# Shaping an antibody against an Aeromicrobium methyltransferase

The binder covers a helix and neighbouring loop and strand residues on a SAM-dependent methyltransferase from Aeromicrobium. This surface mixes small alanines and a proline with larger hydrophobic side chains and several charges.

Target sequence: MDPSPKLSSRLAEVLDVLPLRPGLRVLEIGGAPGPLARAIAAGVRPTGFVLVVDRSERGTAATERACAAEIRDGLVGVRCSPVESFALEPGEPPYDLALANRVGAFDGRQPAAAAAALEAITAATTPGAPFYIDGRLWT

The binder is an antibody Fv, with heavy-chain and light-chain variable domains.

Starting design: VH: QVQLVQSGAEVRKPGASVKVSCKASGDTSSPAAISWVRQAPGQGLEWMGGIIPILDIANYAQAFQGRVTITANESTSTAYMELSSLRSEDTAIYYCARFDLRQAGIDYWGAGTLVTVSS VL: DIQMTQSPSTLSASIGDRVTITCRASEGISSYLAWYQQKPGKAPKLLIYKASTLQSGAPSRFSGSGSGTDFTLTISSLQPDDFATYYCQQGLEAPLTFGGGTKLEIK

Predicted structure:
Amino acid sequence: MDPSPKLSSRLAEVLDVLPLRPGLRVLEIGGAPGPLARAIAAGVRPTGFVLVVDRSERGTAATERACAAEIRDGLVGVRCSPVESFALEPGEPPYDLALANRVGAFDGRQPAAAAAALEAITAATTPGAPFYIDGRLWT
Amino acid sequence: QVQLVQSGAEVRKPGASVKVSCKASGDTSSPAAISWVRQAPGQGLEWMGGIIPILDIANYAQAFQGRVTITANESTSTAYMELSSLRSEDTAIYYCARFDLRQAGIDYWGAGTLVTVSS
Amino acid sequence: DIQMTQSPSTLSASIGDRVTITCRASEGISSYLAWYQQKPGKAPKLLIYKASTLQSGAPSRFSGSGSGTDFTLTISSLQPDDFATYYCQQGLEAPLTFGGGTKLEIK
């Protein structure tokens, strides 16, 4: 099995602006194949959690392999879903912070997809939770 | 309660450029893009392009690609539209318009800026 | 690009009539359609967004319906203030094209 992908300079810049602290629950949209999720997990451990949501089955499978240790430790979860249809499962606590990187819904050309994505993220996060798109704070 | 205040009317000769400003004020908490829509005398509405200011991402209609530039300054809450290589058929009212991303529609319009292109 | 075809281009009606204006998209846009009213010399004003949701402050005699490619704006009982030009606009993806407009005139 190949080693997990390393952080690109772009993702390293994204990581650098996130206000990570132990205990945060973080929602990462489009985070496959998982290098940023591993870095986020390191920033929120031991009691925090990061959920990677990605529409790609191949991407989520790769993320599960790359983050296997963090998943065993309860620091990372992976869910295969388009952001537009993402919802908290029964009993799932909301997320304190959300981010999206190079997600098609936020490419500036698809206002309907952006609207649906923002609605889903709002429903999945605590009131006032910050949301970062491509390293820029929206809320 | 958002207001969009546009810069004043402009007169230009063919071949020149014009830059129209649009300053937003009021409750801008809902995520939005700024669209530019023009209307020639007696004609319908024509979407020219738009920008999502916080992402600095602009998109343009095919008819204006290469002639229009849309920018935004977040610190002044101001968007700009520059149209180059002006022709007489560019004579129109140019609206800035707040496209609310959640509603997927334009909830606030500027009053319009008349641009007249004549020799 | 998604093209929006409005019909009719001109409509004559009397006060009290039920008026229907249609808009067809060249491809499916789900419910991402807005309706605008424009009076001469004025900027357009949003009436309906997401196909059927009435904008705050718009009169309740306006309603919108449809999804996919076929959409309708209805005025249940036409009032003098309703003589204007109406535009639809799709909000699915850029370019965010408008319909050609429907001019509603007094009969």

Numbering runs sequentially along each chain, without an antibody numbering scheme. All structures and binding outcomes here are predictions, with no affinity measurements behind them. Each variant is built from and compared with the reference, the best design so far.

## Heavy-chain Asp56→Glu and Arg102→Lys

Heavy-chain Asp56 grazes target Arg136, while heavy-chain Arg102 hydrogen-bonds to target Thr122. What do two charge-preserving replacements do?

Result: Predicted binding is essentially unchanged, and the reference stays. Glu56 forms a salt bridge with target Arg136, but Lys102 loses the hydrogen bond and only brushes target Ala115. The gain and loss may cancel.

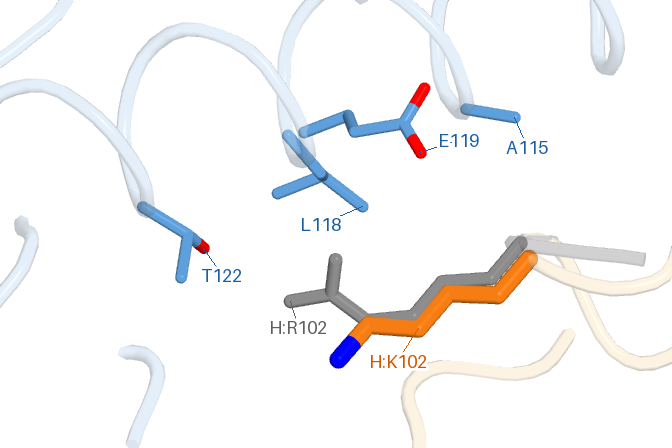
Heavy-chain Arg102→Lys, with the old side chain gray, the new one orange, and target Ala115, Leu118, Glu119 and Thr122 blue. These views use one predicted model apiece and draw its polar contacts as dashes; a bond that most other predictions lack is treated as absent in the text.

## Light-chain Gly91→Ser

Light-chain Gly91, in CDR-L3, shares a backbone hydrogen bond with target Ala112. How does a small polar side chain fare here?

Result: The replacement is predicted to be tolerated, but is not kept. Ser91 loses the bond and only skims target Pro111 and Ala112, suggesting that this bond is dispensable.

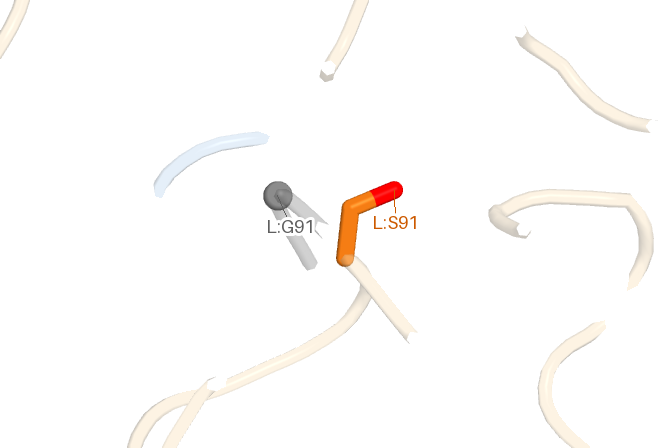
Light-chain Gly91→Ser, with no target residue near enough to draw.

## Light-chain Gly91→Leu

What if the same glycine, bonded through its backbone to target Ala112, becomes a bulky hydrophobic residue?

Result: Leucine is predicted to be harmless, and the reference stands. It makes only slight contact with target Ala112, without the hydrogen bond, and heavy-chain Pro31 loses its packing against target Leu118. The contacts do not explain why these losses cost so little.

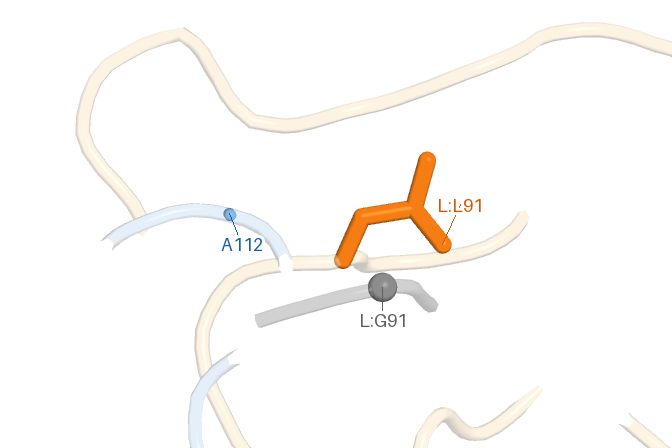
Light-chain Gly91→Leu beside target Ala112.

## Heavy-chain Leu55→Trp and light-chain Lys50→His

Heavy-chain Leu55, in CDR-H2, rests against target Ile133 and Trp138. Light-chain Lys50 just reaches target Glu119. What follows when both become aromatic?

Result: The pair is predicted to impair binding and is dropped. The variant cannot be placed reliably on the target, so its contacts are unknown. Tryptophan may crowd the hydrophobic patch, or histidine may weaken an attraction to the glutamate.

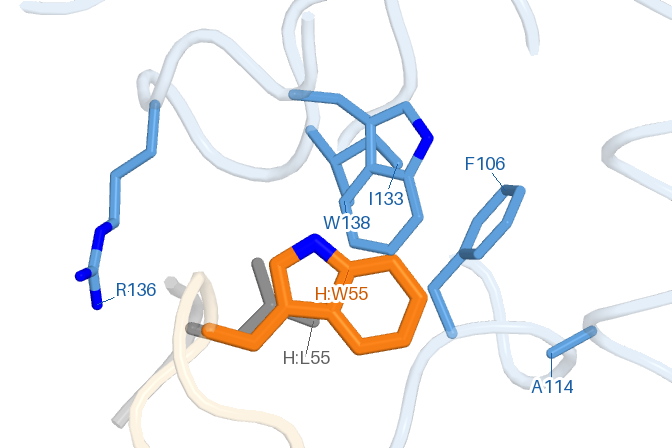
Heavy-chain Leu55→Trp with target Phe106, Ala114, Ile133, Arg136 and Trp138.

## Heavy-chain Phe99→Leu and Arg102→Phe

In CDR-H3, Phe99 lies against target Pro111 and Arg102 bonds to target Thr122. What happens when one position loses a ring and the other gains one?

Result: Predicted binding is about the same, so neither is kept. Leu99 retains the proline contact. Phe102 trades the hydrogen bond for packing against target Leu118 and Glu119, and heavy-chain Leu101 also reaches that leucine. The added packing plausibly compensates for the bond.

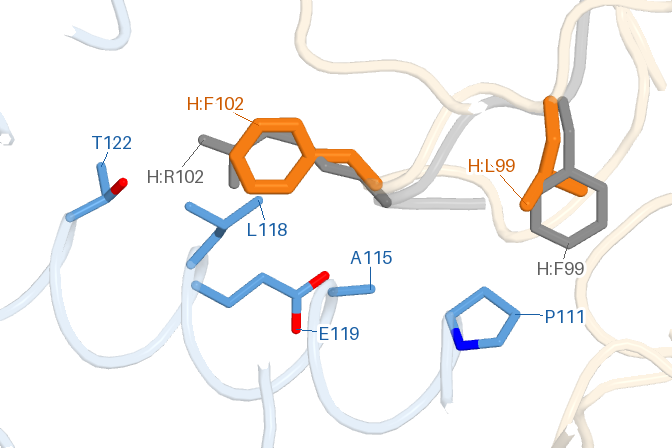
Heavy-chain Phe99→Leu and Arg102→Phe with target Pro111, Ala115, Leu118, Glu119 and Thr122.

## Heavy-chain Pro31→Ile and Arg102→Leu

Heavy-chain Pro31, in CDR-H1, contacts target Leu118 and Trp138, while heavy-chain Arg102 bonds to target Thr122. How do two branched hydrophobic residues compare?

Result: They are predicted to be tolerated, leaving the reference in place. Ile31 keeps only target Trp138, while Leu102 gives up the hydrogen bond and meets target Leu118. Both hydrophobic target residues stay covered, which may explain the even outcome.

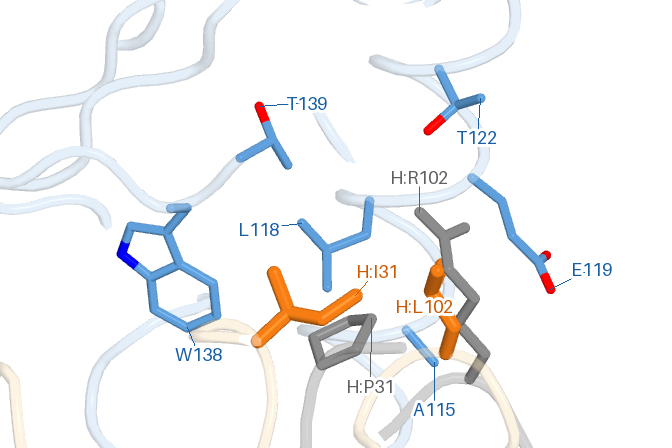
Heavy-chain Pro31→Ile and Arg102→Leu near target Leu118, Thr122 and Trp138.

## Light-chain Tyr32→Trp and Leu92→Ser

Light-chain Tyr32 and Leu92 both sit against target Ala112. What comes of enlarging the first and shrinking the second?

Result: Predicted binding is effectively unchanged, and the pair is set aside. Trp32 spans target Ala112 and Ala115, while Ser92 makes a backbone hydrogen bond with target Ala112. The broader ring may make up for the lost leucine packing.

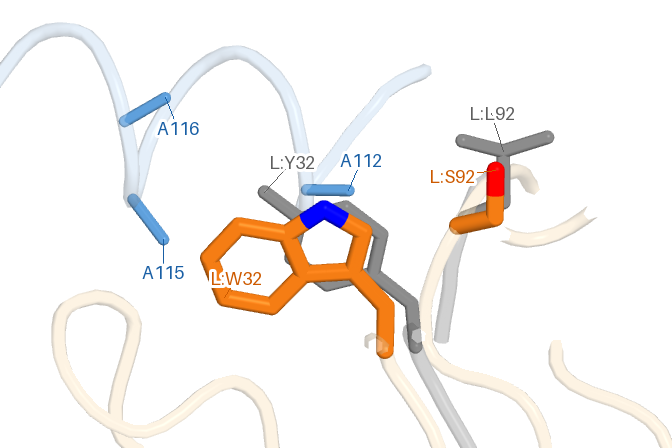
Light-chain Tyr32→Trp and Leu92→Ser with target Ala112, Ala115 and Ala116.

## Heavy-chain Ile52→Arg

Heavy-chain Ile52 has only glancing contact with target Gly108 and Trp138. What does a long, charged side chain do here?

Result: It is predicted to be severely damaging and is discarded. No dependable binding arrangement emerges. Arginine probably lacks room or a partner for its charge beside the hydrophobic patch, so even a lightly touching position can be constrained.

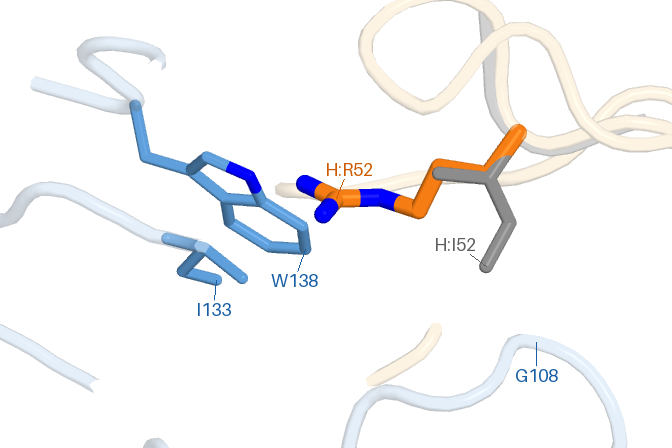
Heavy-chain Ile52→Arg, overlaid on the earlier design's pose, with target Gly108, Ile133 and Trp138.

## Heavy-chain Leu101→Met and light-chain Tyr32→Trp

Heavy-chain Leu101 leans on target Trp138, and light-chain Tyr32 on target Ala112. How does a more flexible side chain combine with a larger ring?

Result: The pair is predicted to boost binding greatly, and this variant becomes the reference. Met101 keeps the contact with target Trp138, and Trp32 covers target Ala112 and Ala115. Unbranched methionine may fit the target's ring more closely, while small alanines let a flat indole approach the helix. Trp32 gave no net gain alongside Ser92, which hints at a role for methionine, but neither replacement is tested alone.

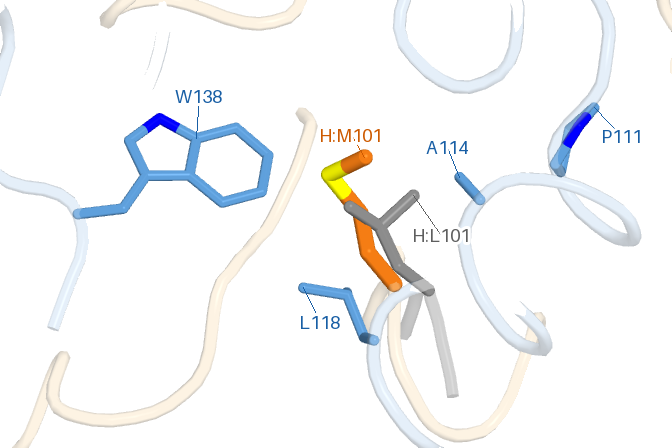
Heavy-chain Leu101→Met with target Pro111, Ala114, Leu118 and Trp138.

## Light-chain Leu92→Ser

In the new reference, light-chain Leu92 shares a backbone hydrogen bond with target Ala112. What does serine do on its own?

Result: It is predicted to be harmless, though it is not adopted. Ser92 makes the same bond, so the backbone seems to matter more here than the side chain.

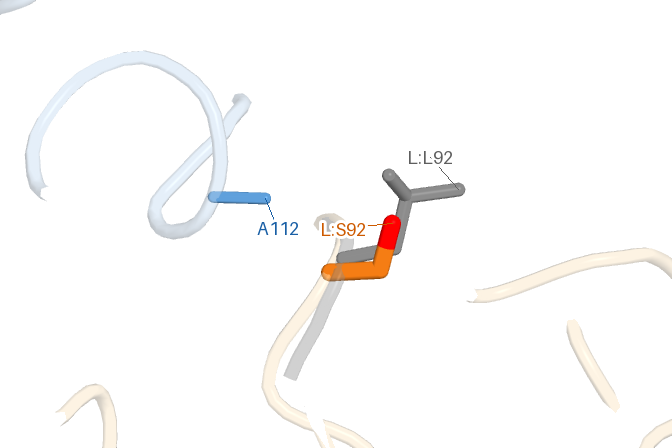
Light-chain Leu92→Ser beside target Ala112.

## Heavy-chain Pro31→Ile and light-chain Glu93→Thr

Heavy-chain Pro31 rests on target Leu118 and Trp138. Light-chain Glu93 brushes target Arg109, Gln110 and Pro111. How does this pairing fare?

Result: Predicted binding is reduced, and the reference holds. Thr93 gains a hydrogen bond to the backbone of target Arg109, but Ile31 has no lasting target contact. Lost packing is a plausible cause, since Ile31 still reached target Trp138 in the earlier, tolerated pairing. Removing a negative charge near the target's arginine could also contribute.

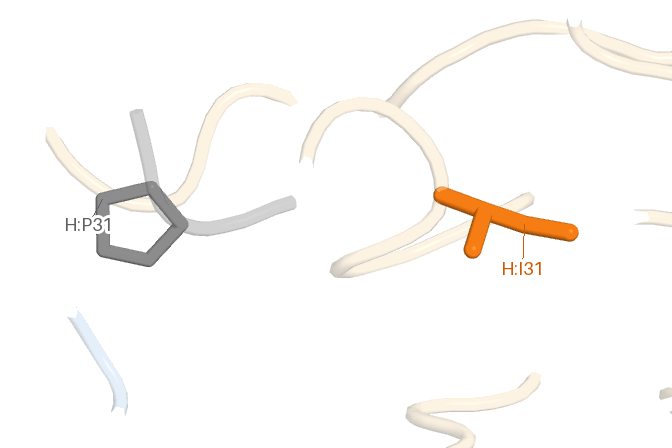
Heavy-chain Pro31→Ile, with the old binder overlaid on the new pose and no target residue near enough to draw.

## Heavy-chain Leu55→Val and Ala104→Tyr

Heavy-chain Leu55 contacts target Ile133 and Trp138, while heavy-chain Ala104 grazes target Ala115. What if the first shortens and the second grows?

Result: The combination is predicted to diminish binding sharply and is rejected. The modelled complex is too uncertain to assign contacts. Valine may fall short of the hydrophobic patch, or tyrosine may collide with the helix; the two effects cannot be separated.

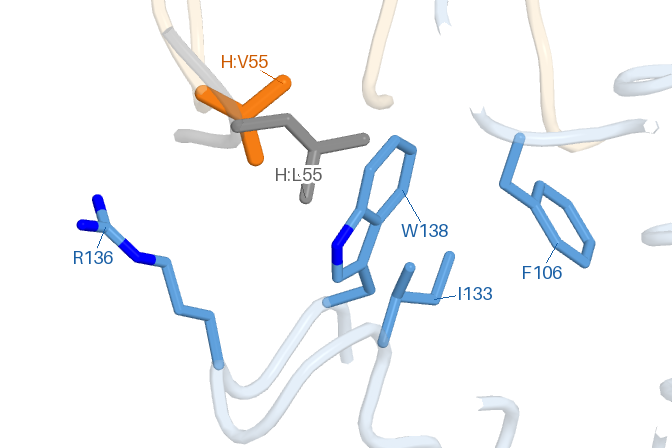
Heavy-chain Leu55→Val with target Phe106, Ile133, Arg136 and Trp138.

## Heavy-chain Phe99→Tyr

Heavy-chain Phe99 lies against target Pro111. What difference does one added hydroxyl make?

Result: It is predicted to be harmful, so phenylalanine stays. Tyr99 still meets the proline, but heavy-chain Pro31 loses target Leu118. That loss was tolerated with light-chain Gly91→Leu, so the likelier cost is a polar group placed in a nonpolar setting.

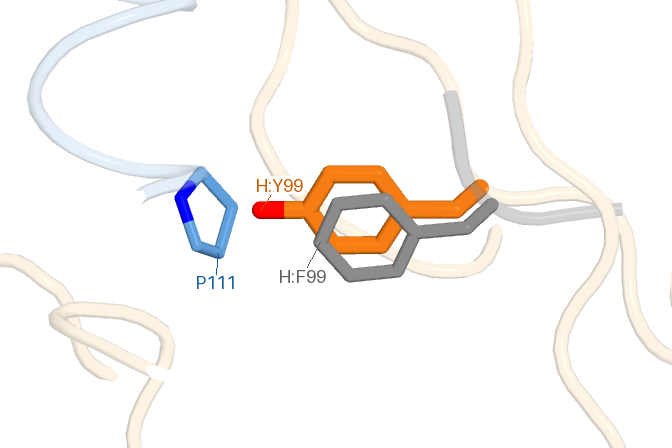
Heavy-chain Phe99→Tyr beside target Pro111.

## Light-chain Ala94→Ile

Light-chain Ala94 nestles against target Arg109, and their backbones share a hydrogen bond. How does a larger, branched side chain fare?

Result: Predicted binding is improved, and Ile94 joins the reference. It keeps both interactions and also reaches target Pro111, probably burying more nonpolar surface. Meanwhile, light-chain Leu96 loses its contact with that proline, and heavy-chain Asn59 shifts its hydrogen bond from the backbone of target Gly108 to that of target Asp107.

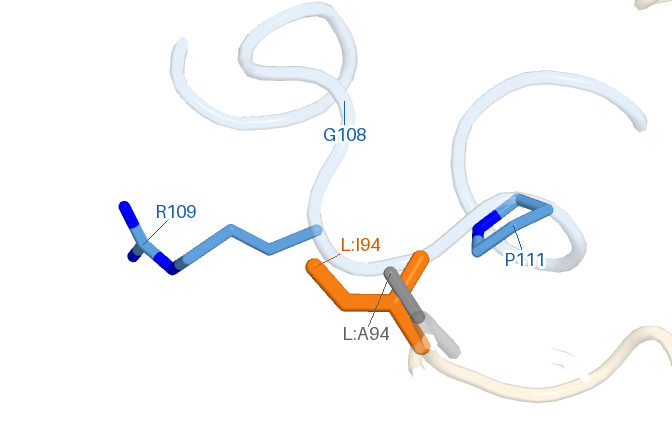
Light-chain Ala94→Ile with target Gly108, Arg109 and Pro111.

## Light-chain Ser31→Lys

Light-chain Ser31, in CDR-L1, makes no consistent contact with the target. What does a positive charge do here?

Result: Lysine is predicted to be tolerated, but is not carried forward. It forms a salt bridge with target Glu119, while heavy-chain Ile52 loses the packing against target Trp138 that it has in this reference. A salt bridge at the rim may gain little because water competes for both charges.

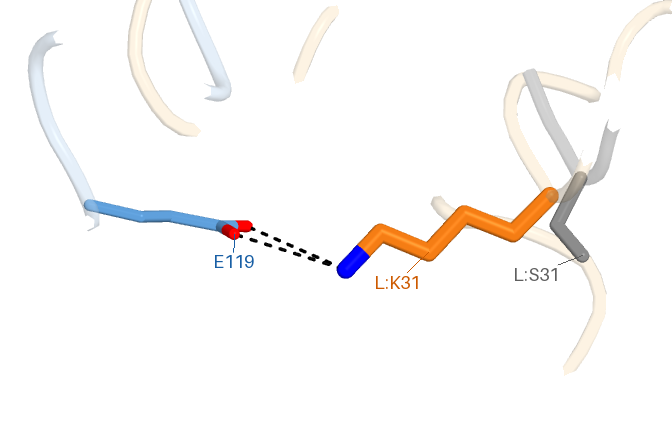
Light-chain Ser31→Lys beside target Glu119.

## Light-chain Gly91→Ala

Light-chain Gly91 still bonds to the backbone of target Ala112. What does adding a single methyl group do?

Result: Alanine is predicted to be advantageous, and this variant becomes the reference. It preserves the bond, which serine and leucine lost in the starting design. Light-chain Leu96 regains target Pro111 as light-chain Ile94 releases it, and heavy-chain Ile52 and Leu55 lose their packing against target Trp138. These shifts do not clearly explain the gain; alanine may steady the loop without displacing it.

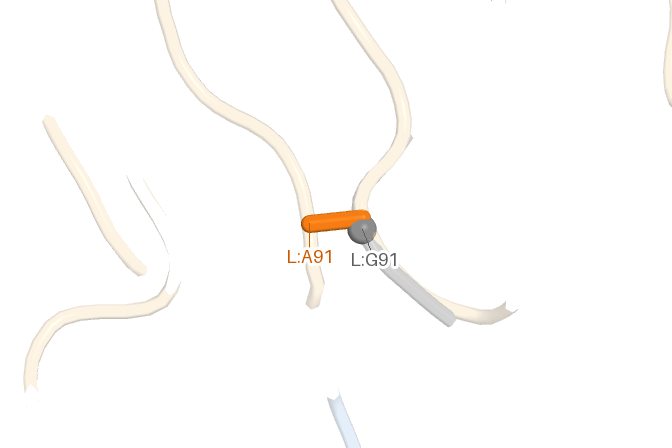
Light-chain Gly91→Ala, with no target residue near enough to draw.

## The overall best design

The best design carries heavy-chain Leu101→Met with light-chain Tyr32→Trp, Gly91→Ala and Ala94→Ile. Its predicted binding is greatly improved over the start, and its interface is modelled with confidence.

Final design: VH: QVQLVQSGAEVRKPGASVKVSCKASGDTSSPAAISWVRQAPGQGLEWMGGIIPILDIANYAQAFQGRVTITANESTSTAYMELSSLRSEDTAIYYCARFDMRQAGIDYWGAGTLVTVSS VL: DIQMTQSPSTLSASIGDRVTITCRASEGISSWLAWYQQKPGKAPKLLIYKASTLQSGAPSRFSGSGSGTDFTLTISSLQPDDFATYYCQQALEIPLTFGGGTKLEIK

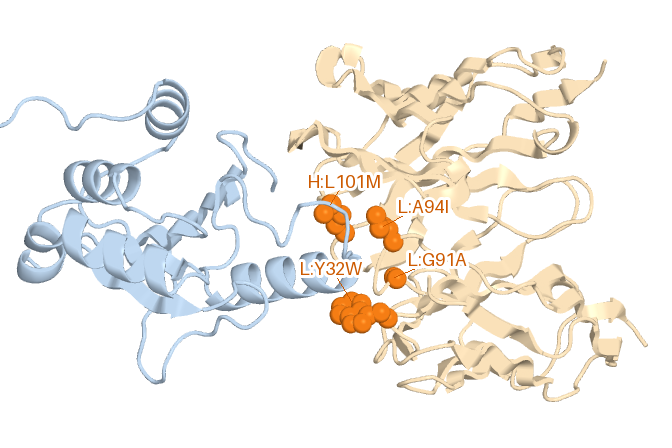
The whole final complex, with the target pale blue, the binder pale orange and the side chains that differ from the start as orange spheres.

## What this target wants from a binder

The predictions favor closely fitted nonpolar side chains over target Leu118, Ile133 and Trp138, supplied by heavy-chain Pro31, Ile54, Leu55 and Met101. Target Pro111 likewise suits nonpolar partners, here heavy-chain Phe99 and light-chain Leu96. Light-chain Trp32 spreads over target Ala112 and Ala115, though its predicted benefit appears only in the pairing with heavy-chain Met101.

Along target Arg109 to Ala112, the models favor backbone hydrogen bonds from light-chain positions 91, 92 and 94. Alanine does best at 91, leucine or serine serves at 92, and isoleucine is preferred to alanine at 94.

Charged contacts look less decisive. Heavy-chain Glu74 pairs with target Arg136 in the final model, but variants that introduce a salt-bridging residue show no net predicted gain. Heavy-chain position 102 accepts lysine, phenylalanine or leucine in the pairs tried.

The predictions argue against arginine at heavy-chain 52 and tyrosine at heavy-chain 99. With less certainty, because the replacements came in pairs, they also discourage resizing heavy-chain Leu55, adding bulk at heavy-chain 104, and giving up the packing of heavy-chain Pro31.